The target was an addiction module toxin of the RelE/StbE family, from Pseudomonadota.

Target sequence: MAYSIQIKPSAQKDLLKLPPQNQTRLLDAIQTLSVNPRPSGIKKLQEHELYRLRVGDYRIIYAIQDQELLILVATIGHRKDVYRR

Starting nanobody binder, numbered sequentially along the chain: QVQLVESGGGLVRPGGSLRLSCAASGSSFRIRMMGWYRQAPGKQRELVARINSGGSTKYADSVKGRFTISRDNAKNAVYLQMNSLKPEDTAVYYCNALVDEPFFTFYWGQGTQVTVSS

Structure prediction before any mutation:
Amino acid sequence: MAYSIQIKPSAQKDLLKLPPQNQTRLLDAIQTLSVNPRPSGIKKLQEHELYRLRVGDYRIIYAIQDQELLILVATIGHRKDVYRR
Amino acid sequence: QVQLVESGGGLVRPGGSLRLSCAASGSSFRIRMMGWYRQAPGKQRELVARINSGGSTKYADSVKGRFTISRDNAKNAVYLQMNSLKPEDTAVYYCNALVDEPFFTFYWGQGTQVTVSS
Repeated sequence: MAYSIQIKPSAQKDLLKLPPQNQTRLLDAIQTLSVNPRPSGIKKLQEHELYRLRVGDYRIIYAIQDQELLILVATIGHRKDVYRR
Repeated sequence: QVQLVESGGGLVRPGGSLRLSCAASGSSFRIRMMGWYRQAPGKQRELVARINSGGSTKYADSVKGRFTISRDNAKNAVYLQMNSLKPEDTAVYYCNALVDEPFFTFYWGQGTQVTVSS
């Protein structure tokens, strides 16, 4: 059973500002969520049922909608700059 | 919006070869990454190979040297050449694509069965 993934427009915009190697690394990590939405090492954030995945110096903030088999990526950014929009 | 259709699966003896194809169709989209996953009964779906728009590839260790992923950007298609097939390669193979429409969205195909048996 695999999840669909959508990336919020603001997160997409931030991702596209990164060097191509970092874009690929982050997209590979995001794609893994479609087959494992809760990988080891994620952190559940207390607000809005959001999760944080670490990829090097970057953070991916996402929501899981289990009934829809959907992952919504809300934020992609550097660890010191990641805030909820 | 985008549909992925796999083809090329089937039954083959150990040591044989198969070539999988996946074509993307739909309106007004760009494909940034395509790949193949597989799922054997009772196991999680796993990455087999992926190729991005720049031609960079990644393979699972279990298939490296035996499988080759390639893409045809004009046809929005991806191919998986599978050589030296083993019974352990038996699985449903799923096409996956990252599409730019207006959001980045990952799509799955319906899957094609590959069976490697004597």

All structures and binding effects described here were predicted by computation, and none was measured in a laboratory.

## Mutant 1: F104G

There was reason to expect that F104G, in the binder's CDR3, would weaken binding. In the starting design, the first baseline, F104 lay against target I7, Q12, L15 and L16, paired backbone to backbone with I7, and made a backbone hydrogen bond with Q12. The mutant could not be placed reliably. Glycine presumably left this largely hydrophobic patch uncovered and loosened the loop.

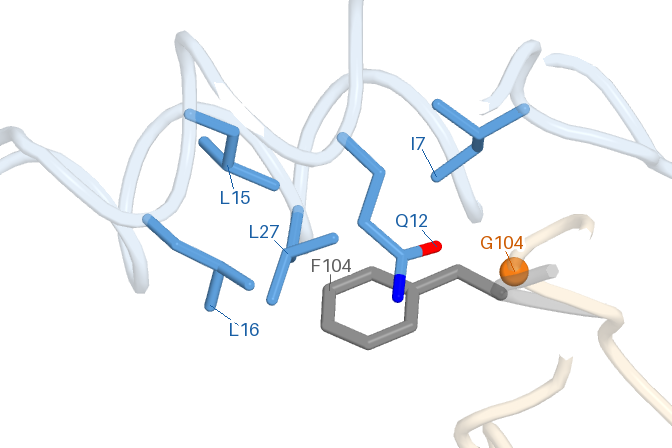
F104G beside target I7, Q12, L15, L16 and L27, with the old side chain in gray, the new in orange and target residues in blue. In every panel, a dashed line is a polar contact in that particular model; the text goes by what most predictions agree on, which may be fewer bonds.

## Mutant 2: R32K and N96M

The R32K/N96M mutant showed reduced predicted binding. In CDR1, R32 had grazed target L16 and Q23, while lysine grazed only L16. In CDR3, methionine rested against target Q31 but lost the hydrogen bond N96 had made to it. That loss was a plausible cause, though neither substitution was tested alone.

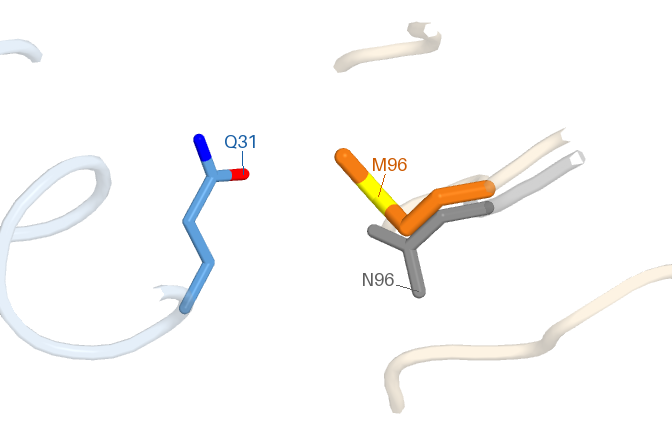
N96M beside target Q31.

## Mutant 3: F104H

With F104H, the modelled complex seemed far more loosely bound, and no dependable pose emerged. Histidine kept a ring at this position, but a smaller, more polar one, probably a poor match for target I7, L15 and L16.

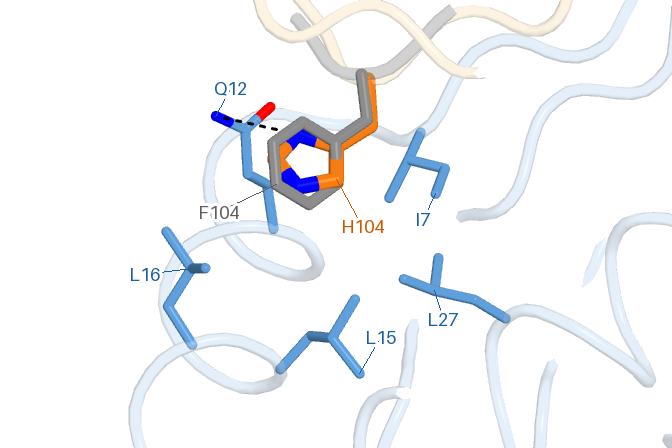
F104H beside target I7, Q12, L15, L16 and L27.

## Mutant 4: F106Y

Engineering F106Y into CDR3 was predicted to leave the target with an essentially unchanged partner. Like phenylalanine, tyrosine paired with the backbone of target I5 and lay against I5, I30 and Q31. It added a hydrogen bond to the L27 backbone, whose benefit may have been offset by the cost of stripping water from the hydroxyl. The baseline kept F106.

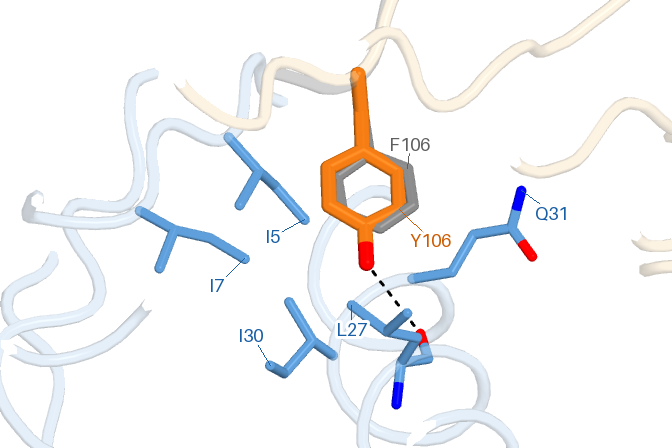
F106Y beside target I5, I7, L27, I30 and Q31.

## Mutant 5: F103E

Once F103E was made in CDR3, binding was computed to be better. Phenylalanine had leaned on target P9, whereas glutamate only brushed Q12, so the contacts did not explain the gain. A charged side chain may simply have suited this position better than a hydrophobic ring. This mutant became the baseline.

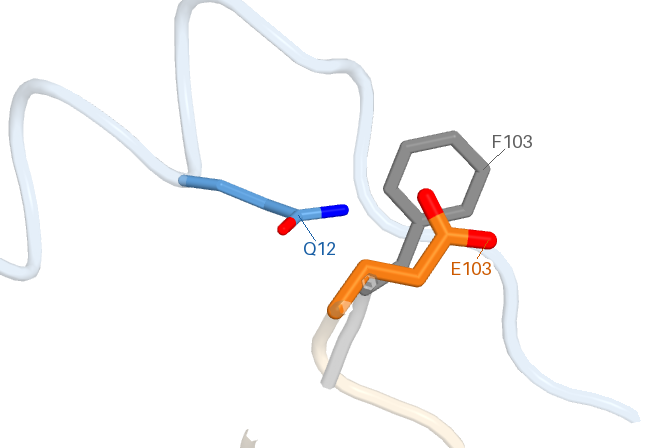
F103E beside target Q12, with the old binder laid onto the new pose.

## Mutant 6: K58Y

In the event of K58Y, in CDR2, predicted affinity fell sharply, and the mutant had no trustworthy pose. K58 had only skimmed target D28, too little contact to explain such a drop. Its positive charge might have helped near that acidic residue, or tyrosine might have been too bulky.

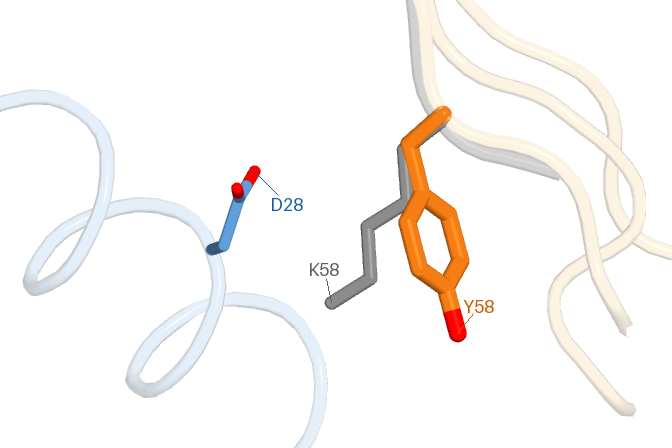
K58Y beside target D28, with the mutant laid onto the earlier design's pose.

## Mutant 7: M33R and D100S

There was reason to expect stronger binding from M33R with D100S. In CDR1, M33 had rested on target L27. Arginine kept that contact, reached D28 to form a salt bridge, and hydrogen-bonded to Q31, its long stem and charged tip suiting this mixed stretch of helix. CDR3 position 100 had no lasting target contact before or after.

Relative to the baseline, binder E103 gained contact with P9, and F104 and F106 regained their backbone pairing with I7 and I5, while losing side-chain contact with L27 and I30, respectively. Arginine offered the likelier explanation, but its effect was not isolated. Both substitutions entered the baseline.

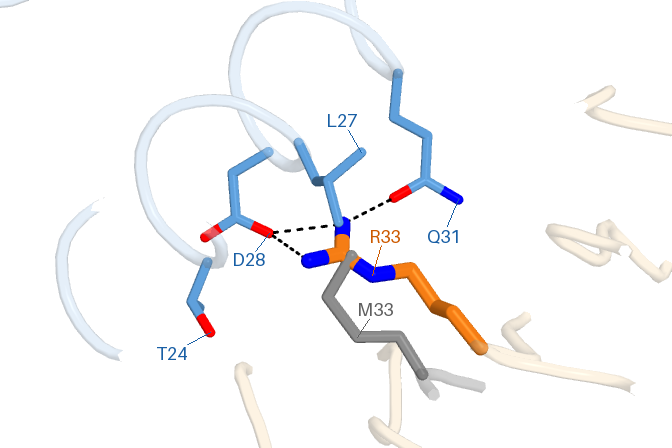
M33R beside target T24, L27, D28 and Q31.

## Mutant 8: F104W

The F104W mutant showed improved binding in the prediction. Tryptophan kept the backbone pairing with target I7 and the contacts with I7, Q12, L15 and L16, although the hydrogen bond with Q12 disappeared. Its larger ring system probably covered the patch more fully, consistent with the losses seen for glycine and histidine. W104 was carried forward.

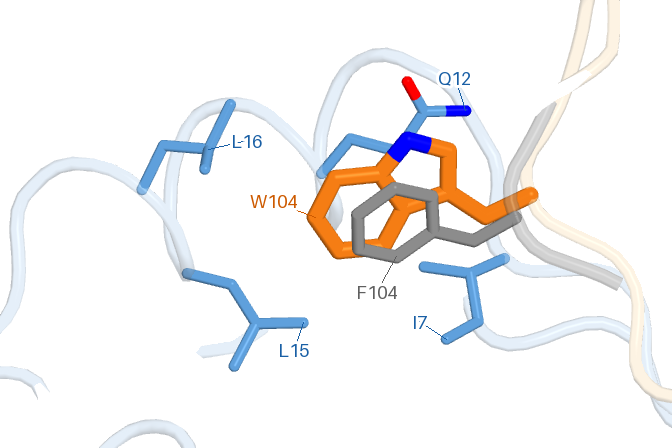
F104W beside target I7, Q12, L15 and L16.

## Mutant 9: L98I

With L98I, in CDR3, the predicted complex seemed more loosely bound. Leucine had sat firmly against target L27, but isoleucine only grazed L27 and Q31. Branching closer to the backbone apparently spoiled the fit. New contacts elsewhere, from binder W104 to Q12 and L27 and from F106 to I7, did not make up for it.

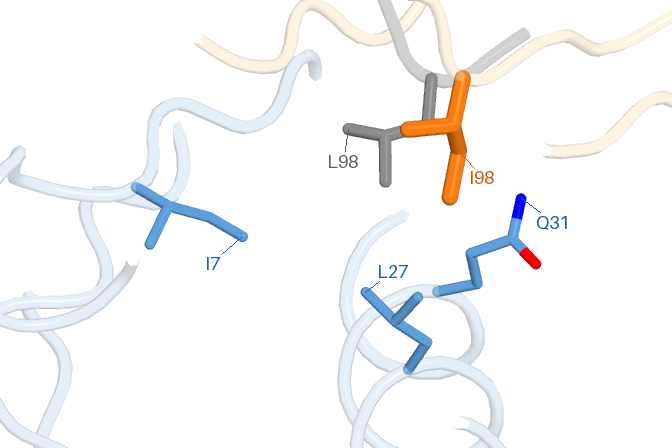
L98I beside target I7, L27 and Q31.

## Mutant 10: E103L and W104F

Engineering in E103L and W104F gave the target a looser partner, according to the model. Baseline E103 lay against target Q6, while leucine turned to P9. F104 touched the same residues as tryptophan, and both it and binder P102 gained backbone hydrogen bonds with Q12. The mutant undid the tryptophan gain and returned a hydrophobic residue to position 103, so either substitution could have contributed.

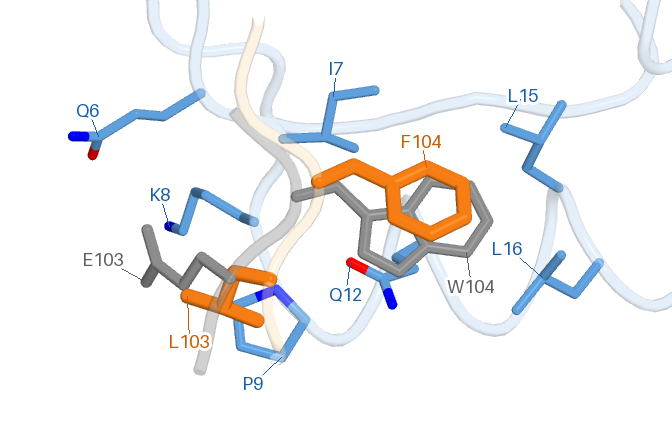
W104F and E103L beside target Q6, I7, K8, P9, Q12, L15 and L16.

## Mutant 11: L98M

When L98M was made, binding was predicted to be poorer. Methionine still lay against target L27, and binder framework residue Y37 gained a hydrogen bond to Q31, so the contacts offered no clear cause. Together with L98I, this suggested that leucine's shape mattered beyond hydrophobicity alone.

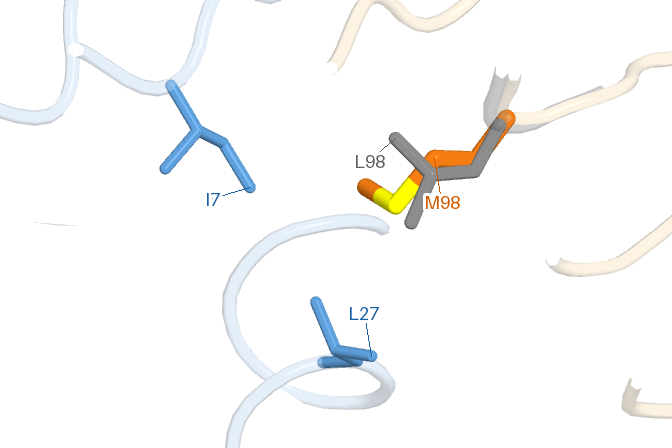
L98M beside target I7 and L27.

## Mutant 12: R33F and F106V

In the event of R33F with F106V, computed affinity dropped steeply. F33 spread across target T24, L27, D28 and Q31 but could make neither arginine's salt bridge to D28 nor its hydrogen bond to Q31. V106 kept its backbone pairing and side-chain contact with I5 but no longer reached Q31, and binder Y37 lost Q31 too. Weaker engagement of D28 and Q31 probably explained the drop, though each substitution's share was unknown.

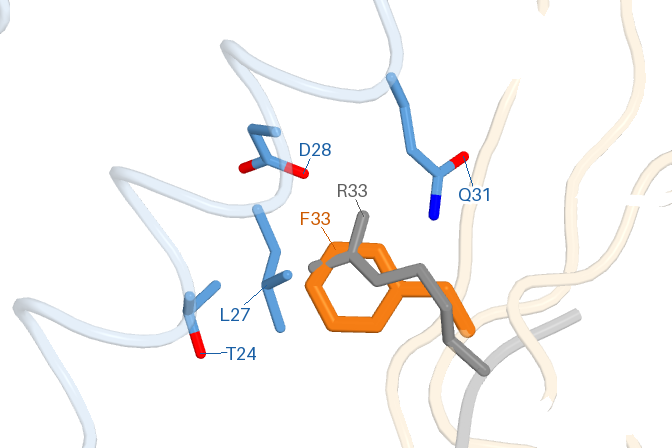
R33F beside target T24, L27, D28 and Q31.

## Mutant 13: L98P and T105S

There was reason to expect much weaker binding from L98P with T105S, both in CDR3. L98 had rested on target L27, and T105 had lightly touched I5 and Q6. The mutant's placement was unreliable. Proline may have removed leucine's fit and distorted the loop backbone, but a contribution from serine could not be excluded.

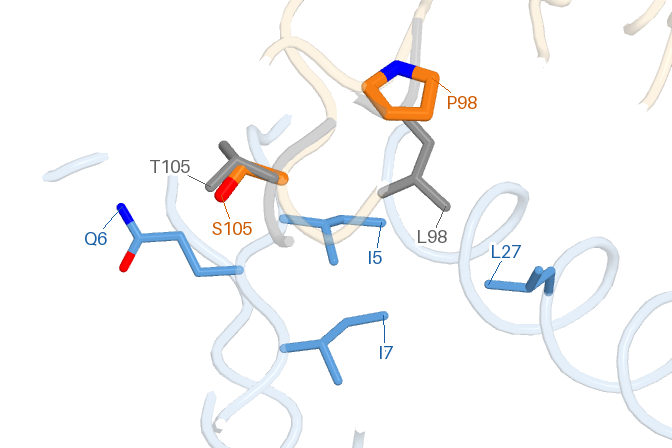
T105S and L98P beside target I5, Q6, I7 and L27.

## Mutant 14: R32I and N52T

The R32I/N52T mutant showed about the same predicted binding as the baseline. Isoleucine gave up R32's slight contact with target L16. In CDR2, threonine merely brushed T24, to which N52 had hydrogen-bonded. Neither interaction appeared essential, unless the substitutions offset each other. The baseline was retained.

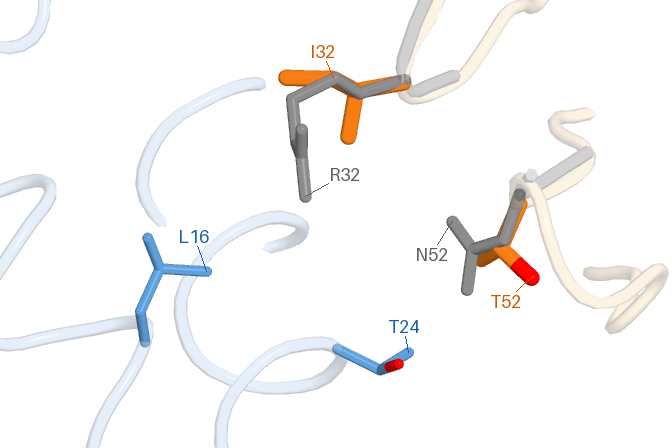
N52T and R32I beside target L16 and T24.

## Mutant 15: R33S and R50Y

With R33S and R50Y, the computed complex seemed far looser and had no credible pose. R33 and the CDR2 residue R50 had each formed a salt bridge with target D28, and R33 had also engaged L27 and Q31. Neutral replacements left D28 without these charged partners, a likely cause, though the two effects were not separated.

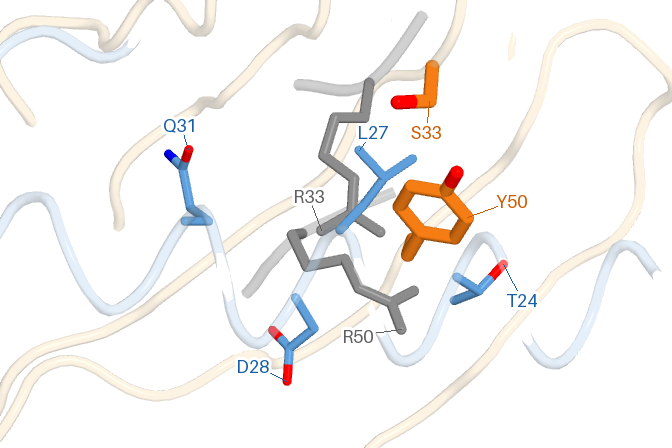
R33S and R50Y beside target T24, L27, D28 and Q31.

## Mutant 16: R32T and L98I

Engineering in R32T and L98I was predicted to give the target a far looser partner. Threonine grazed target L27, where R32 had grazed L16, and I98 again made only glancing contact with L27 and Q31. Binder W104 gained contact with L27, and F106 with I7 and I30. The loss exceeded that of L98I alone, suggesting an added cost from R32T in this combination, which the contacts did not explain.

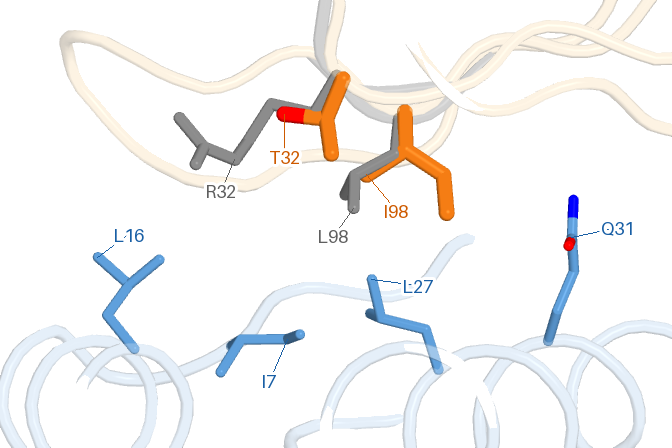
L98I and R32T beside target I7, L16, L27 and Q31.

## The resulting design

The best design was mutant 8, carrying M33R, D100S, F103E and F104W. It was predicted to bind far better than the start, with a confidently modelled interface.

Its sequence: QVQLVESGGGLVRPGGSLRLSCAASGSSFRIRRMGWYRQAPGKQRELVARINSGGSTKYADSVKGRFTISRDNAKNAVYLQMNSLKPEDTAVYYCNALVSEPEWTFYWGQGTQVTVSS

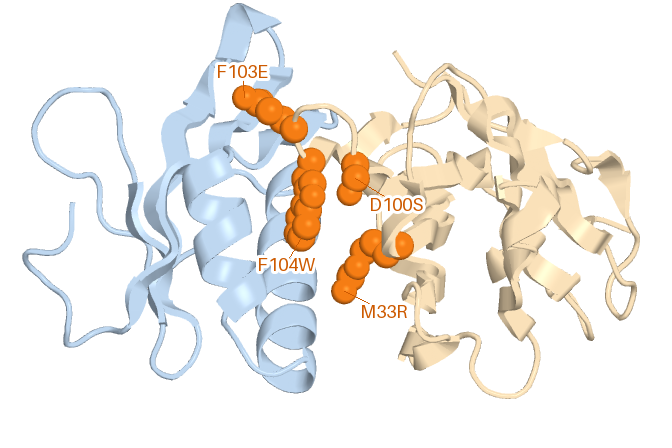
The whole final complex, with the target in pale blue, the binder in pale orange and side chains that differ from the start as orange spheres.

## What the target wanted

The predictions favored a CDR3 that paired with the target's strand, through binder 104 to I7 and binder 106 to I5. Position 104 needed a large aromatic group over I7, Q12, L15 and L16, with tryptophan the best tried. Position 106 accepted phenylalanine or tyrosine, and position 103 did better with glutamate than phenylalanine.

Along the target helix, they favored leucine at binder 98 against L27, arginines at 33 and 50 facing D28, and hydrogen bonds from R33 and N96 to Q31, although the evidence for 33, 50 and 96 came from paired substitutions. Binder framework residues Y37, R45 and W108 together covered target A2, Y3, Q31, S34 and V35, but were never varied.

The predictions argued against glycine or histidine at 104, isoleucine or methionine at 98, tyrosine at 58, and combinations that removed positive charge near D28, shrank residue 106 or put proline at 98. An added hydrogen bond was not by itself a sign of better predicted binding.